# Side-chain chemistry at a nanobody interface with a bacterial thioesterase

The site considered here, on a bacterial thioesterase, presents a binder with mixed chemistry. Strands and loops offer backbone polar groups beside hydrophobic and acidic side chains, while a neighbouring helix mixes amides with nonpolar surface. Covering such a site means excluding water, and any polar group buried in the process needs a new partner.

Target sequence: MARLSITYPENSLFACSLPVRITDINYGQHLAHDKLISMLHEARAQFFINFGMEESNVAGLGIILSDLAICYQAESFHPDILDIEIALDDPSRCGCDMVYRVSKDNGKTIVATAKTGLVFFDYNHKKVASIPNEFKKLLNA

Starting nanobody (VHH) sequence: QVQLQESGGGLVQAGGSLRLSCAVSGISISYTQSYWYRQAPGKQRELVAIILLTGKKNYADSAKGRFTISRDNTKNTVYLQMDNLKPEDTAVYYCNAFYDSKLYWGQGTQVTVSS

Backbone model:
């Protein structure tokens, strides 16, 4: 089985800071791995708003997440503040990767690196669609 | 209410420099991240420079090595230092800020670079 490796592309387009809440803590007293995925979703939603879009409506198209990969590197605890940086990578005709770097302590500790595959979808015609020009501008940044 | 006001634009000869300011009121920029965009006549608005809430900076290829984004939290102001200006840098320059899941824009400041 190949070992999972995720390279962060270093061209962050967006960042946000999210607190680890007491309700995010598992019985081992650290941030639950599934709660981190929920925090990544919040960061992704804010990313789209920051660029004048919505995750559910980018130039009339929706987005399907085709995959998710996470490399966990350090534990997090309440009340840590996590910084989540987002970059885009690996474009194709109909999508790209959204890559996340999660850190704490003002970037001194890397908590995780993750990626989600994004695929644009035309719900009116029920088919995969090309990356809309509005989103494509972020890929050229 | 959150408001952004750009200033510092004007007419400058090629090779010259300008410093744009984006004064922010209604929020502290220490809780935001800021972007500079520009729009030339007949062209679409394009991203120029990024300063993230973490302090990390990124630039479009057209700006790298010539432009520097910065901020002064005590003046609540974001800056764009533009050096070695070229006629193709002529555009209206806009700042924005992202706060509380809302995006705020300034009105823009005109930069004109003559040959």
């Amino acid at each position: 089985m190949a070992r999972l490796s995720i390279t962060y592309p270093e061209n962050s387009l967006f960042a946000c800071s999210l607190p680890v809440r007491i309700t995010d803590i598992n019985y081992g007293q650290h941030l639950a791995h599934d709660k981190l995925i929920s925090m990544l979703h919040e960061a992704r939603a804010q990313f789209f708003i920051n660029f004048g879009m919505e995750e559910s409506n980018v130039a009339g198209l929706g987005i399907i997440l085709s995959d998710l990969a996470i490399c966990y590197q350090a534990e997090s605890f309440h009340p840590d503040i996590l910084d989540i940086e987002i970059a885009l990578d690996d474009p194709s005709r109909c999508g790209c990767d959204m890559v996340y770097r999660v850190s704490k302590d003002n970037g001194k500790t890397i908590v995780a690196t993750a990626k989600t595959g994004l695929v644009f979808f035309d719900y009116n015609h029920k088919k995969v669609a090309s990356i809309p020009n509005e989103f494509k501008k972020l890929l050229n940044a | 209410q959150v408001q952004l006001q750009e200033s510092g634009g004007g007419l400058v000869q090629a090779g010259g420099s300008l410093r744009l300011s984006c004064a922010v009121s209604g929020i502290s920029i220490s809780y935001t991240q800021s972007y500079w965009y520009r729009q030339a006549p007949g062209k679409q608005r394009e991203l120029v420079a990024i300063i993230l809430l973490t302090g990390k900076k990124n630039y479009a290829d057209s700006a790298k090595g010539r432009f520097t984004i910065s901020r002064d939290n005590t003046k609540n102001t974001v800056y764009l230092q533009m050096d070695n200006l070229k006629p193709e840098d002529t555009a209206v320059y806009y700042c924005n800020a992202f706060y509380d899941s809302k995006l705020y824009w300034g009105q823009g400041t005109q930069v004109t670079v003559s040959s």

Residues are numbered sequentially along each chain, not by an antibody scheme. All structures and outcomes are computed: each verdict rests on a score for a predicted interface, with no experiment behind it. Each variant is compared with the parent sequence, meaning the best design up to that point. Mutations are always in the binder.

## CDR1 and CDR2 along the target's strand and loop

Mutating tyrosine 35 to phenylalanine, in CDR1, is predicted to be strongly deleterious. Tyr35 lies against the target's Asn50 and Phe51 and hydrogen bonds to Asn50 and the Leu13 backbone. Phenylalanine keeps the packing but lacks the hydroxyl, so it probably covers these polar groups with nothing to compensate them.

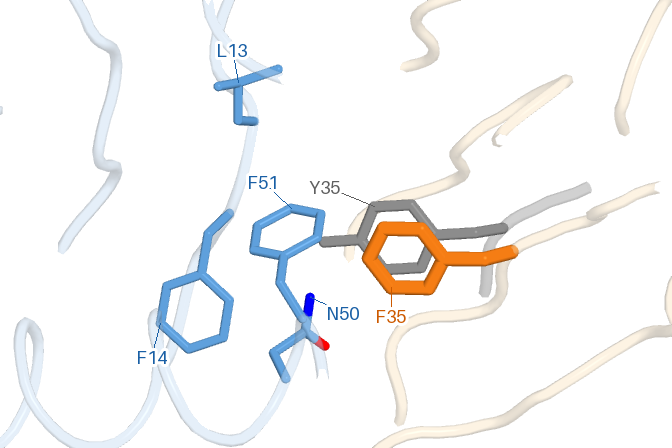
Tyrosine 35 to phenylalanine near target Leu13, Asn50 and Phe51; in the close-ups, the old side chain is gray, the new one orange and the target blue. Throughout, dashed lines are the polar contacts of just the one model drawn; the text follows the consensus of the predictions, so the two can differ.

The variant with asparagine 58 to lysine, in CDR2, is inferior by the score. Asn58 rests on the target's Asn11 and hydrogen bonds to the Ser12 backbone. Lysine reaches further, touching Leu13 and bonding to Asn11 and the Ala141 backbone, but gives up the Ser12 bond. Contacts made by a long, flexible chain may be a poor substitute for it.

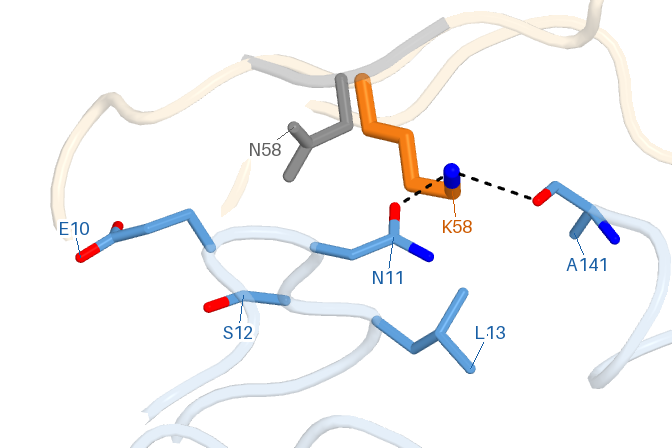
Asparagine 58 to lysine, with target Asn11, Ser12, Leu13 and Ala141.

Tyrosine 35 to methionine is predicted to be neutral, and the parent sequence is retained. Methionine preserves packing on the target's Asn50 and Phe51 without tyrosine's hydrogen bonds, and binder Asn58 loses its packing on Asn11. However, binder Gln33 now bonds to the target's Leu13 backbone, which may explain why the hydroxyl is not missed here.

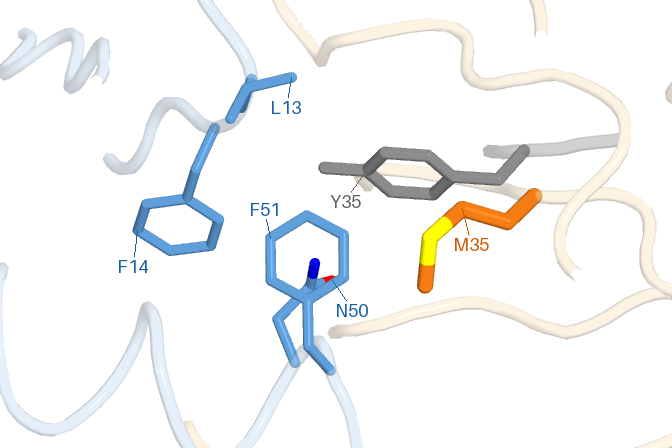
Tyrosine 35 to methionine, with target Leu13, Asn50 and Phe51.

Replacing glutamine 33 with tyrosine, in CDR1, gives a far inferior variant. Gln33 sits against the target's Phe14 and hydrogen bonds to the Ala15 backbone. With tyrosine the model cannot place the nanobody reliably, so there are no new contacts to compare. A rigid ring may be too bulky this close to the strand.

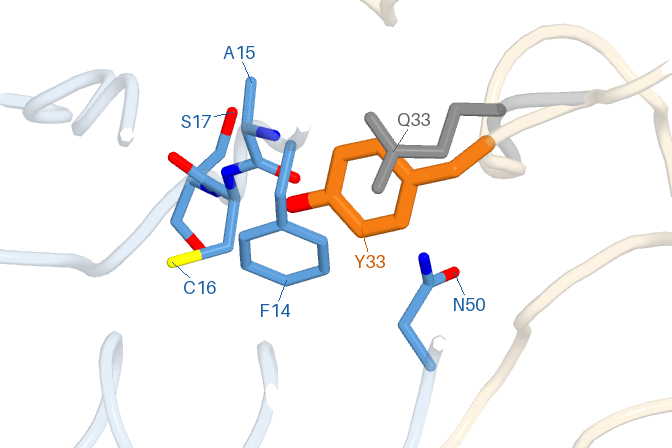
Glutamine 33 to tyrosine, with the variant laid onto the parent's pose near target Phe14, Ala15 and Asn50.

Combining glutamine 33 to tyrosine with leucine 103 to asparagine, in CDR3, is predicted to be strongly deleterious. In the parent, Leu103 contacts the target's Asn50, but this variant has no dependable binding geometry. Tyr33 alone has the same effect, so little can be learned about Asn103.

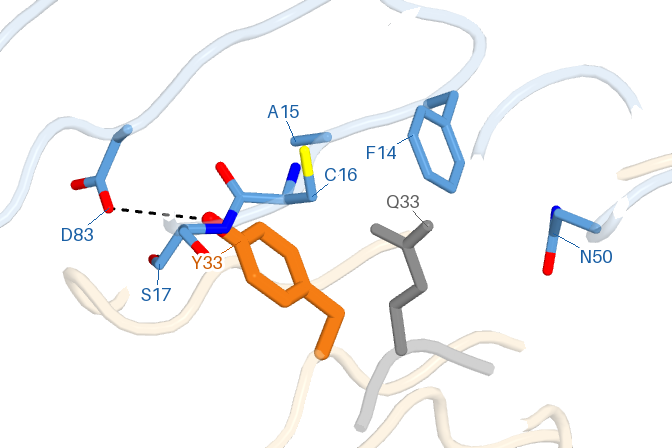
Glutamine 33 to tyrosine in the double variant, with target Phe14, Ala15 and Asn50.

Leucine 52 to tyrosine, in CDR2, is much inferior by the score. Leu52 fits against the target's Ser12, Phe14 and Ala15, whereas the tyrosine variant's position on the target is uncertain. The space along the strand plausibly suits an aliphatic side chain better than a longer aromatic one.

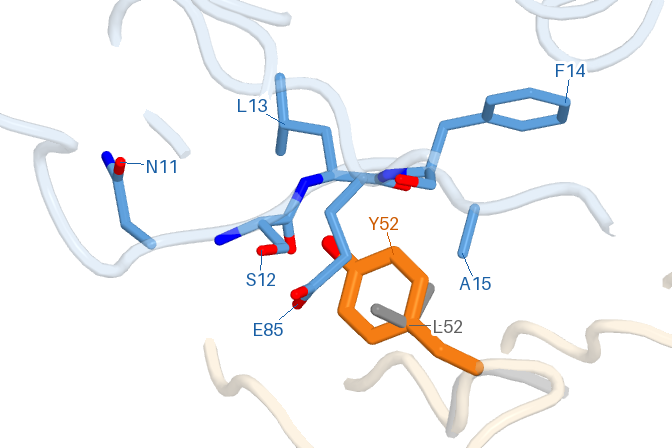
Leucine 52 to tyrosine, with the variant laid onto the parent's pose near target Ser12, Phe14 and Ala15.

Together, leucine 53 to arginine and lysine 56 to arginine, both in CDR2, are predicted to be deleterious. Arg53 trades leucine's packing on the target's Ala15 and Cys16 for a hydrogen bond to Ser17 and a salt bridge with Asp83. Arg56 keeps lysine's salt bridge to Glu85 and adds one to Glu10, but remains near the like-charged Arg101 of the target. Exposed ion pairs may not repay the lost packing, although the mutations cannot be judged separately.

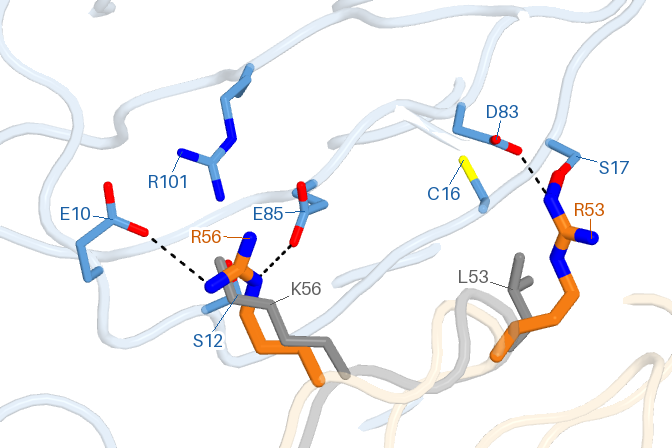
Leucine 53 to arginine and lysine 56 to arginine, with target Glu10, Ser17, Asp83, Glu85 and Arg101.

## The helix around target Asn50

The score places leucine 103 to phenylalanine far below the parent sequence. Leu103 leans on the target's Asn50, and with phenylalanine no trustworthy complex emerges. The end of this helix may have no room for a ring, but there are no contacts to confirm it.

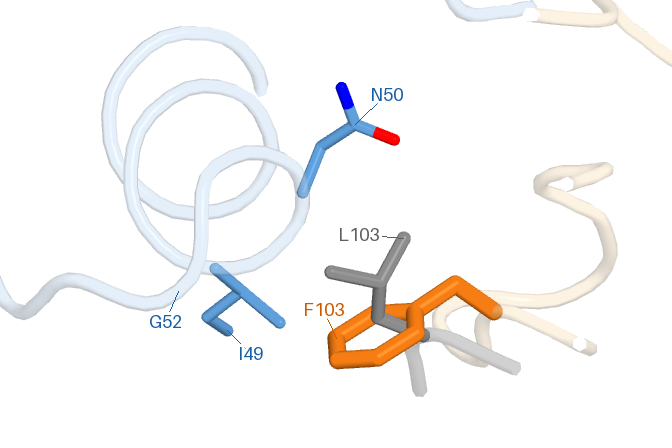
Leucine 103 to phenylalanine, with target Ile49, Asn50 and Gly52.

Tyrosine 35 to leucine is predicted to be deleterious. Leucine still touches the target's Phe51 but loses the packing on Asn50 and tyrosine's hydrogen bonds. Binder Ile50 gains contact with Phe51, while binder Thr54 leaves Asp83. Unlike the methionine variant, this one gains no replacement bond to the Leu13 backbone, which may account for the difference.

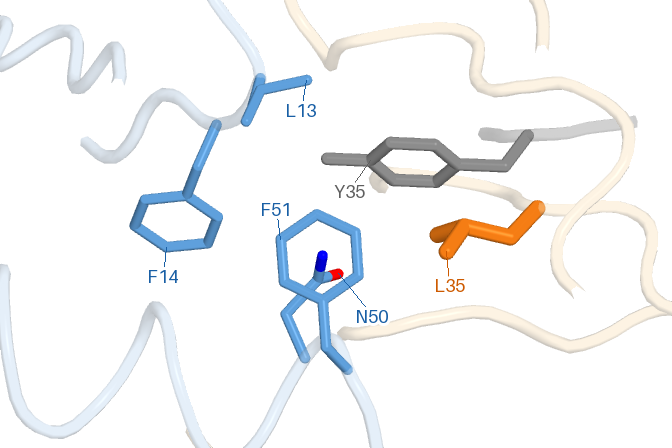
Tyrosine 35 to leucine, with target Leu13, Asn50 and Phe51.

A large deleterious effect is predicted for phenylalanine 98 to leucine, in CDR3. The Phe98 ring spans the target's strand and helix, contacting Phe14, Gln46, Ile49 and Asn50. Leucine reaches only Asn50, which suggests that hydrophobicity is insufficient without the breadth of the ring.

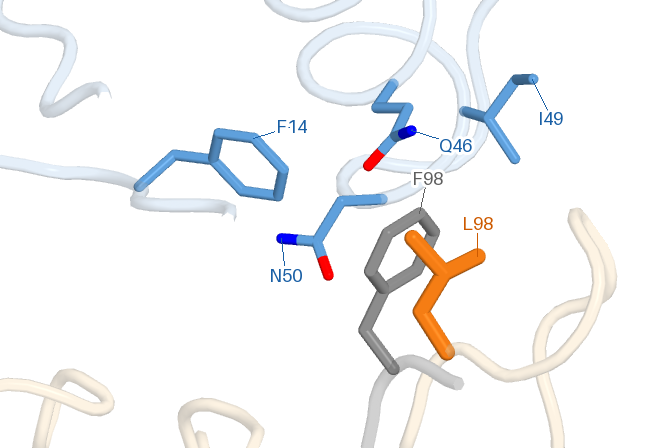
Phenylalanine 98 to leucine, with target Phe14, Gln46, Ile49 and Asn50.

Phenylalanine 98 to glutamine is far inferior by the score. The ring that joins the target's Phe14 to the helix is removed, and the model no longer settles on a credible arrangement. A flexible amide is probably ill suited to covering Phe14 and Ile49.

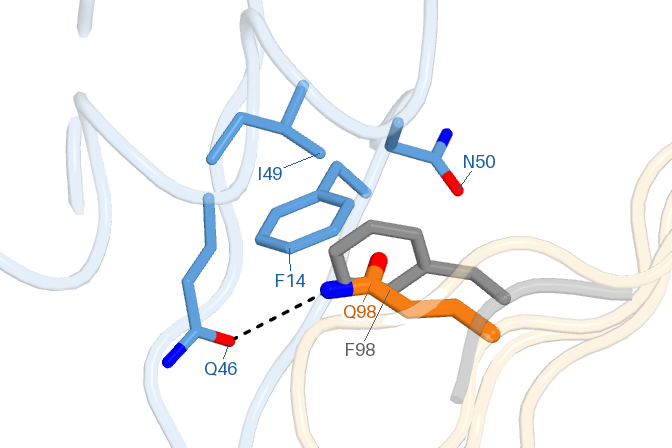
Phenylalanine 98 to glutamine, with target Phe14, Gln46, Ile49 and Asn50.

On its own, leucine 103 to asparagine is predicted to be beneficial. Asparagine keeps leucine's contact with the target's Asn50 and adds hydrogen bonds to the backbone of Ile49 and Asn50. Carbonyls at the end of a helix often lack partners within it, and an amide of about leucine's size can supply them. This variant becomes the parent sequence.

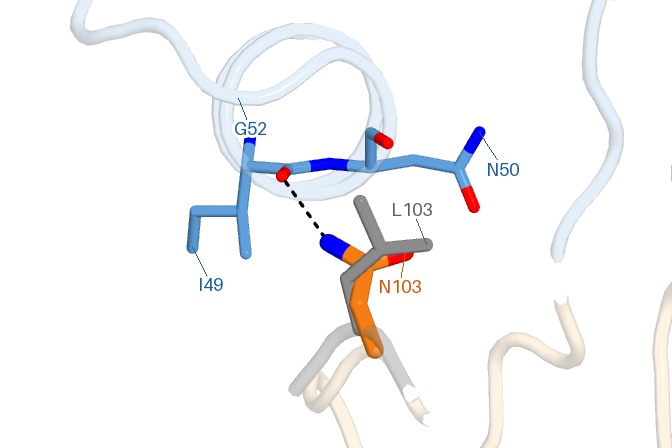
Leucine 103 to asparagine, with target Ile49, Asn50 and Gly52.

Pairing leucine 53 to phenylalanine with phenylalanine 98 to leucine is predicted to be strongly deleterious. Phe53 keeps the target's Ala15 and Cys16 and adds Asp83, while Leu98 touches Phe14 and Asn50 but misses Gln46 and Ile49. Binder Thr54 also loses Asp83, and Asn103 its bond to Ile49. Leu98 alone was very costly in the earlier parent and could explain the result, leaving the effect of Phe53 unresolved.

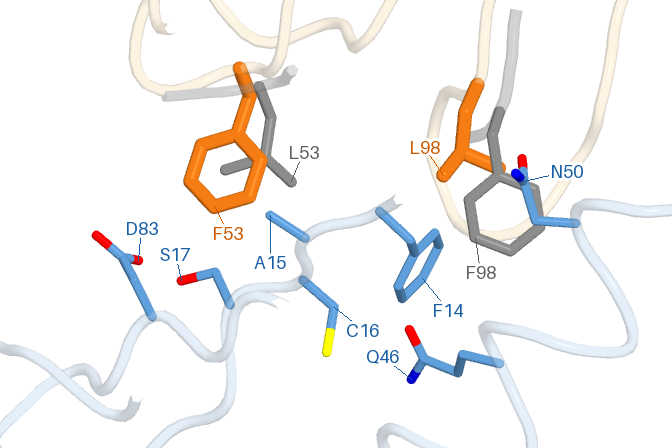
Leucine 53 to phenylalanine and phenylalanine 98 to leucine, with target Phe14, Ala15, Cys16, Gln46, Asn50 and Asp83.

## The polar rim

Asparagine 58 to glutamate is inferior by a wide margin. Glutamate stays against the target's Asn11 but, like lysine, forfeits the bond to the Ser12 backbone. It also brings a negative charge toward the target's Glu10, a possible reason for the heavier penalty.

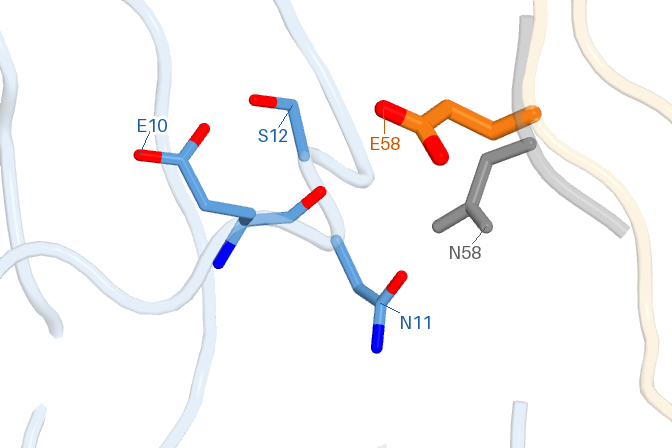
Asparagine 58 to glutamate, with target Glu10, Asn11 and Ser12.

The variant combining lysine 56 to serine with serine 101 to arginine, in CDR3, is superior by the score. Ser56 replaces the salt bridge to the target's Glu85 with a hydrogen bond and removes a positive charge from beside the target's Arg101. The binder's own Ser101 only grazes Gln46 and Ile49, whereas arginine there lies along Gln46 and forms a salt bridge with Glu42. Binder Thr54 also gains a bond to Glu85, and Leu52 extends to Leu13. Either mutation or both may be responsible, and both enter the parent sequence.

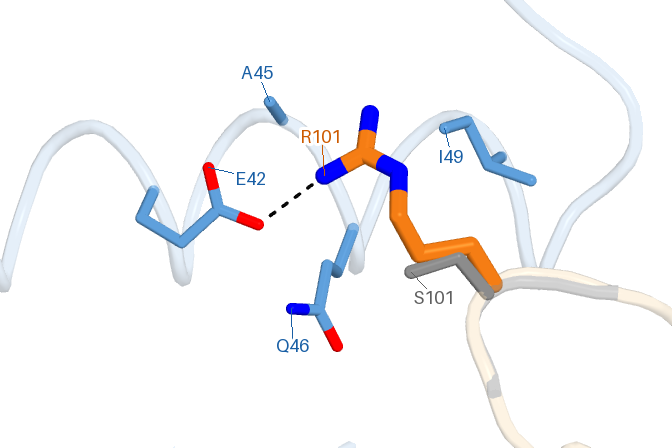
Serine 101 to arginine, with target Glu42, Gln46 and Ile49.

## CDR1 and CDR2 near target Ala15 and Glu85

Glutamine 33 to aspartate together with leucine 53 to phenylalanine is predicted to be highly deleterious. In the parent these residues cover the target's Phe14, Ala15 and Cys16. Here the nanobody is modelled in a different position, with Asp33 paired to the target's Lys136 and Phe53 against Lys136 and Leu139. Binder Thr54 and Ser56 lose their hold on the acidic residues. A carboxylate may be unwelcome against the strand backbone, but neither mutation is tested alone.

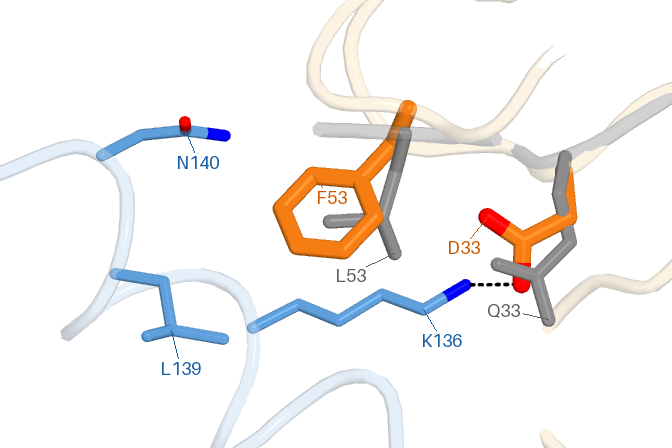
Glutamine 33 to aspartate and leucine 53 to phenylalanine, with the parent laid onto the new pose near target Lys136 and Leu139.

Shortening glutamine 33 to asparagine is predicted to be beneficial. Asparagine gives up packing on the target's Phe14 and Ala15, yet keeps the hydrogen bond to the Ala15 backbone and gains one to Asn50. The shorter amide appears well placed to link strand and helix. The mutation is carried into the parent sequence.

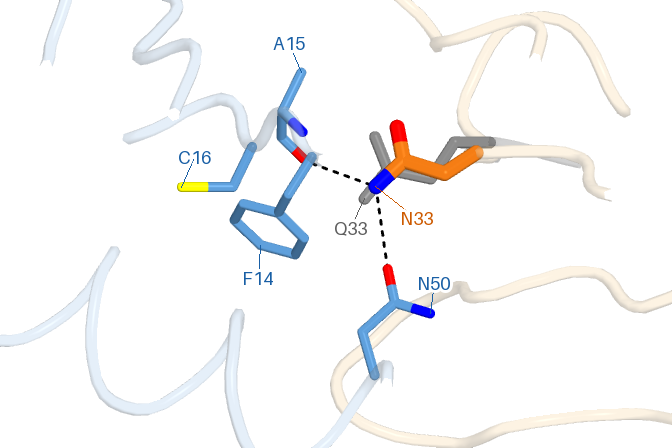
Glutamine 33 to asparagine, with target Phe14, Ala15 and Asn50.

Threonine 54 to serine with tyrosine 59 to lysine, both in CDR2, yields an inferior variant. Thr54 contacts the target's Asp83 and Glu85 and hydrogen bonds to the latter, while serine only brushes Glu85. Tyr59 is marginally in touch with Ala141, and lysine finds no lasting partner. Binder Asn58 also loses its bond to the Ser12 backbone. CDR2 seems less securely seated, though the cost cannot be assigned to one mutation.

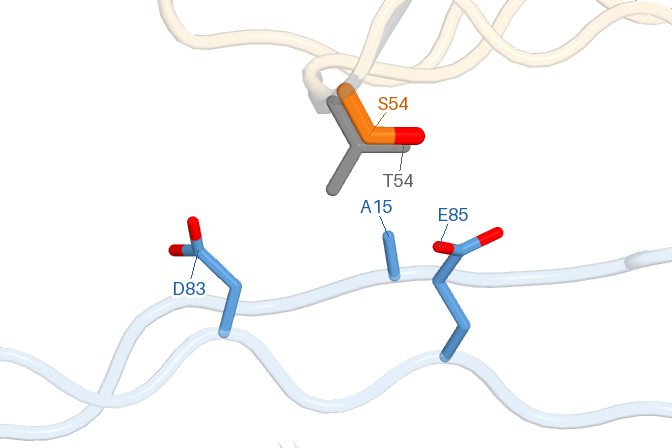
Threonine 54 to serine, with target Ala15, Asp83 and Glu85.

## The resulting interface

The best design overall carries glutamine 33 to asparagine, lysine 56 to serine, serine 101 to arginine and leucine 103 to asparagine. It is far superior to the starting nanobody by the score, and its interface is predicted with confidence.

Final sequence: QVQLQESGGGLVQAGGSLRLSCAVSGISISYTNSYWYRQAPGKQRELVAIILLTGSKNYADSAKGRFTISRDNTKNTVYLQMDNLKPEDTAVYYCNAFYDRKNYWGQGTQVTVSS

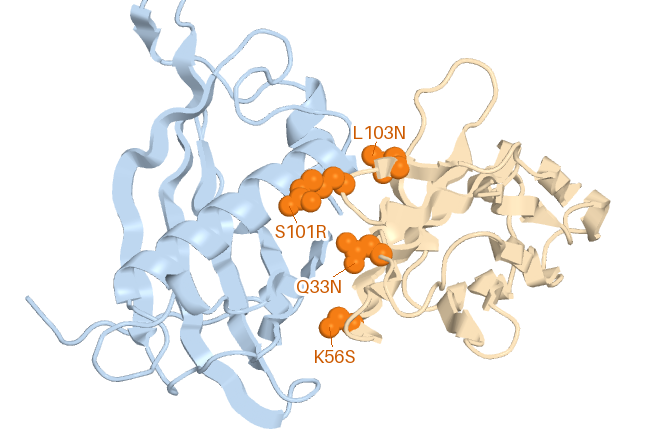
The whole final complex, with the target pale blue, the binder pale orange and the side chains that differ from the start as orange spheres.

At the centre of the site, the predictions favor a broad aromatic ring at binder position 98, spanning the target's Phe14 and the helix. Tyrosine suits position 35, where it serves the Leu13 backbone and Asn50, although methionine does about as well. Leucine 52 covers the strand, as does leucine 53, which is never varied alone.

Around this core, the predictions favor short, neutral amides that meet the target's backbone: asparagine 33 at Ala15, asparagine 58 at Ser12, and asparagine 103 at Ile49 and Asn50. At the rim, they support serine 56 near Glu85 in combination with arginine 101 near Glu42, and more tentatively threonine 54 against Asp83 and Glu85.

The predictions argue against the aromatic replacements tried at binder positions 33, 52 and 103, a smaller side chain at 98, phenylalanine or leucine at 35, and either charge at 58. New salt bridges alone do not ensure a better score, and the favored designs keep both the central packing and the hydrogen bonds to the target's backbone.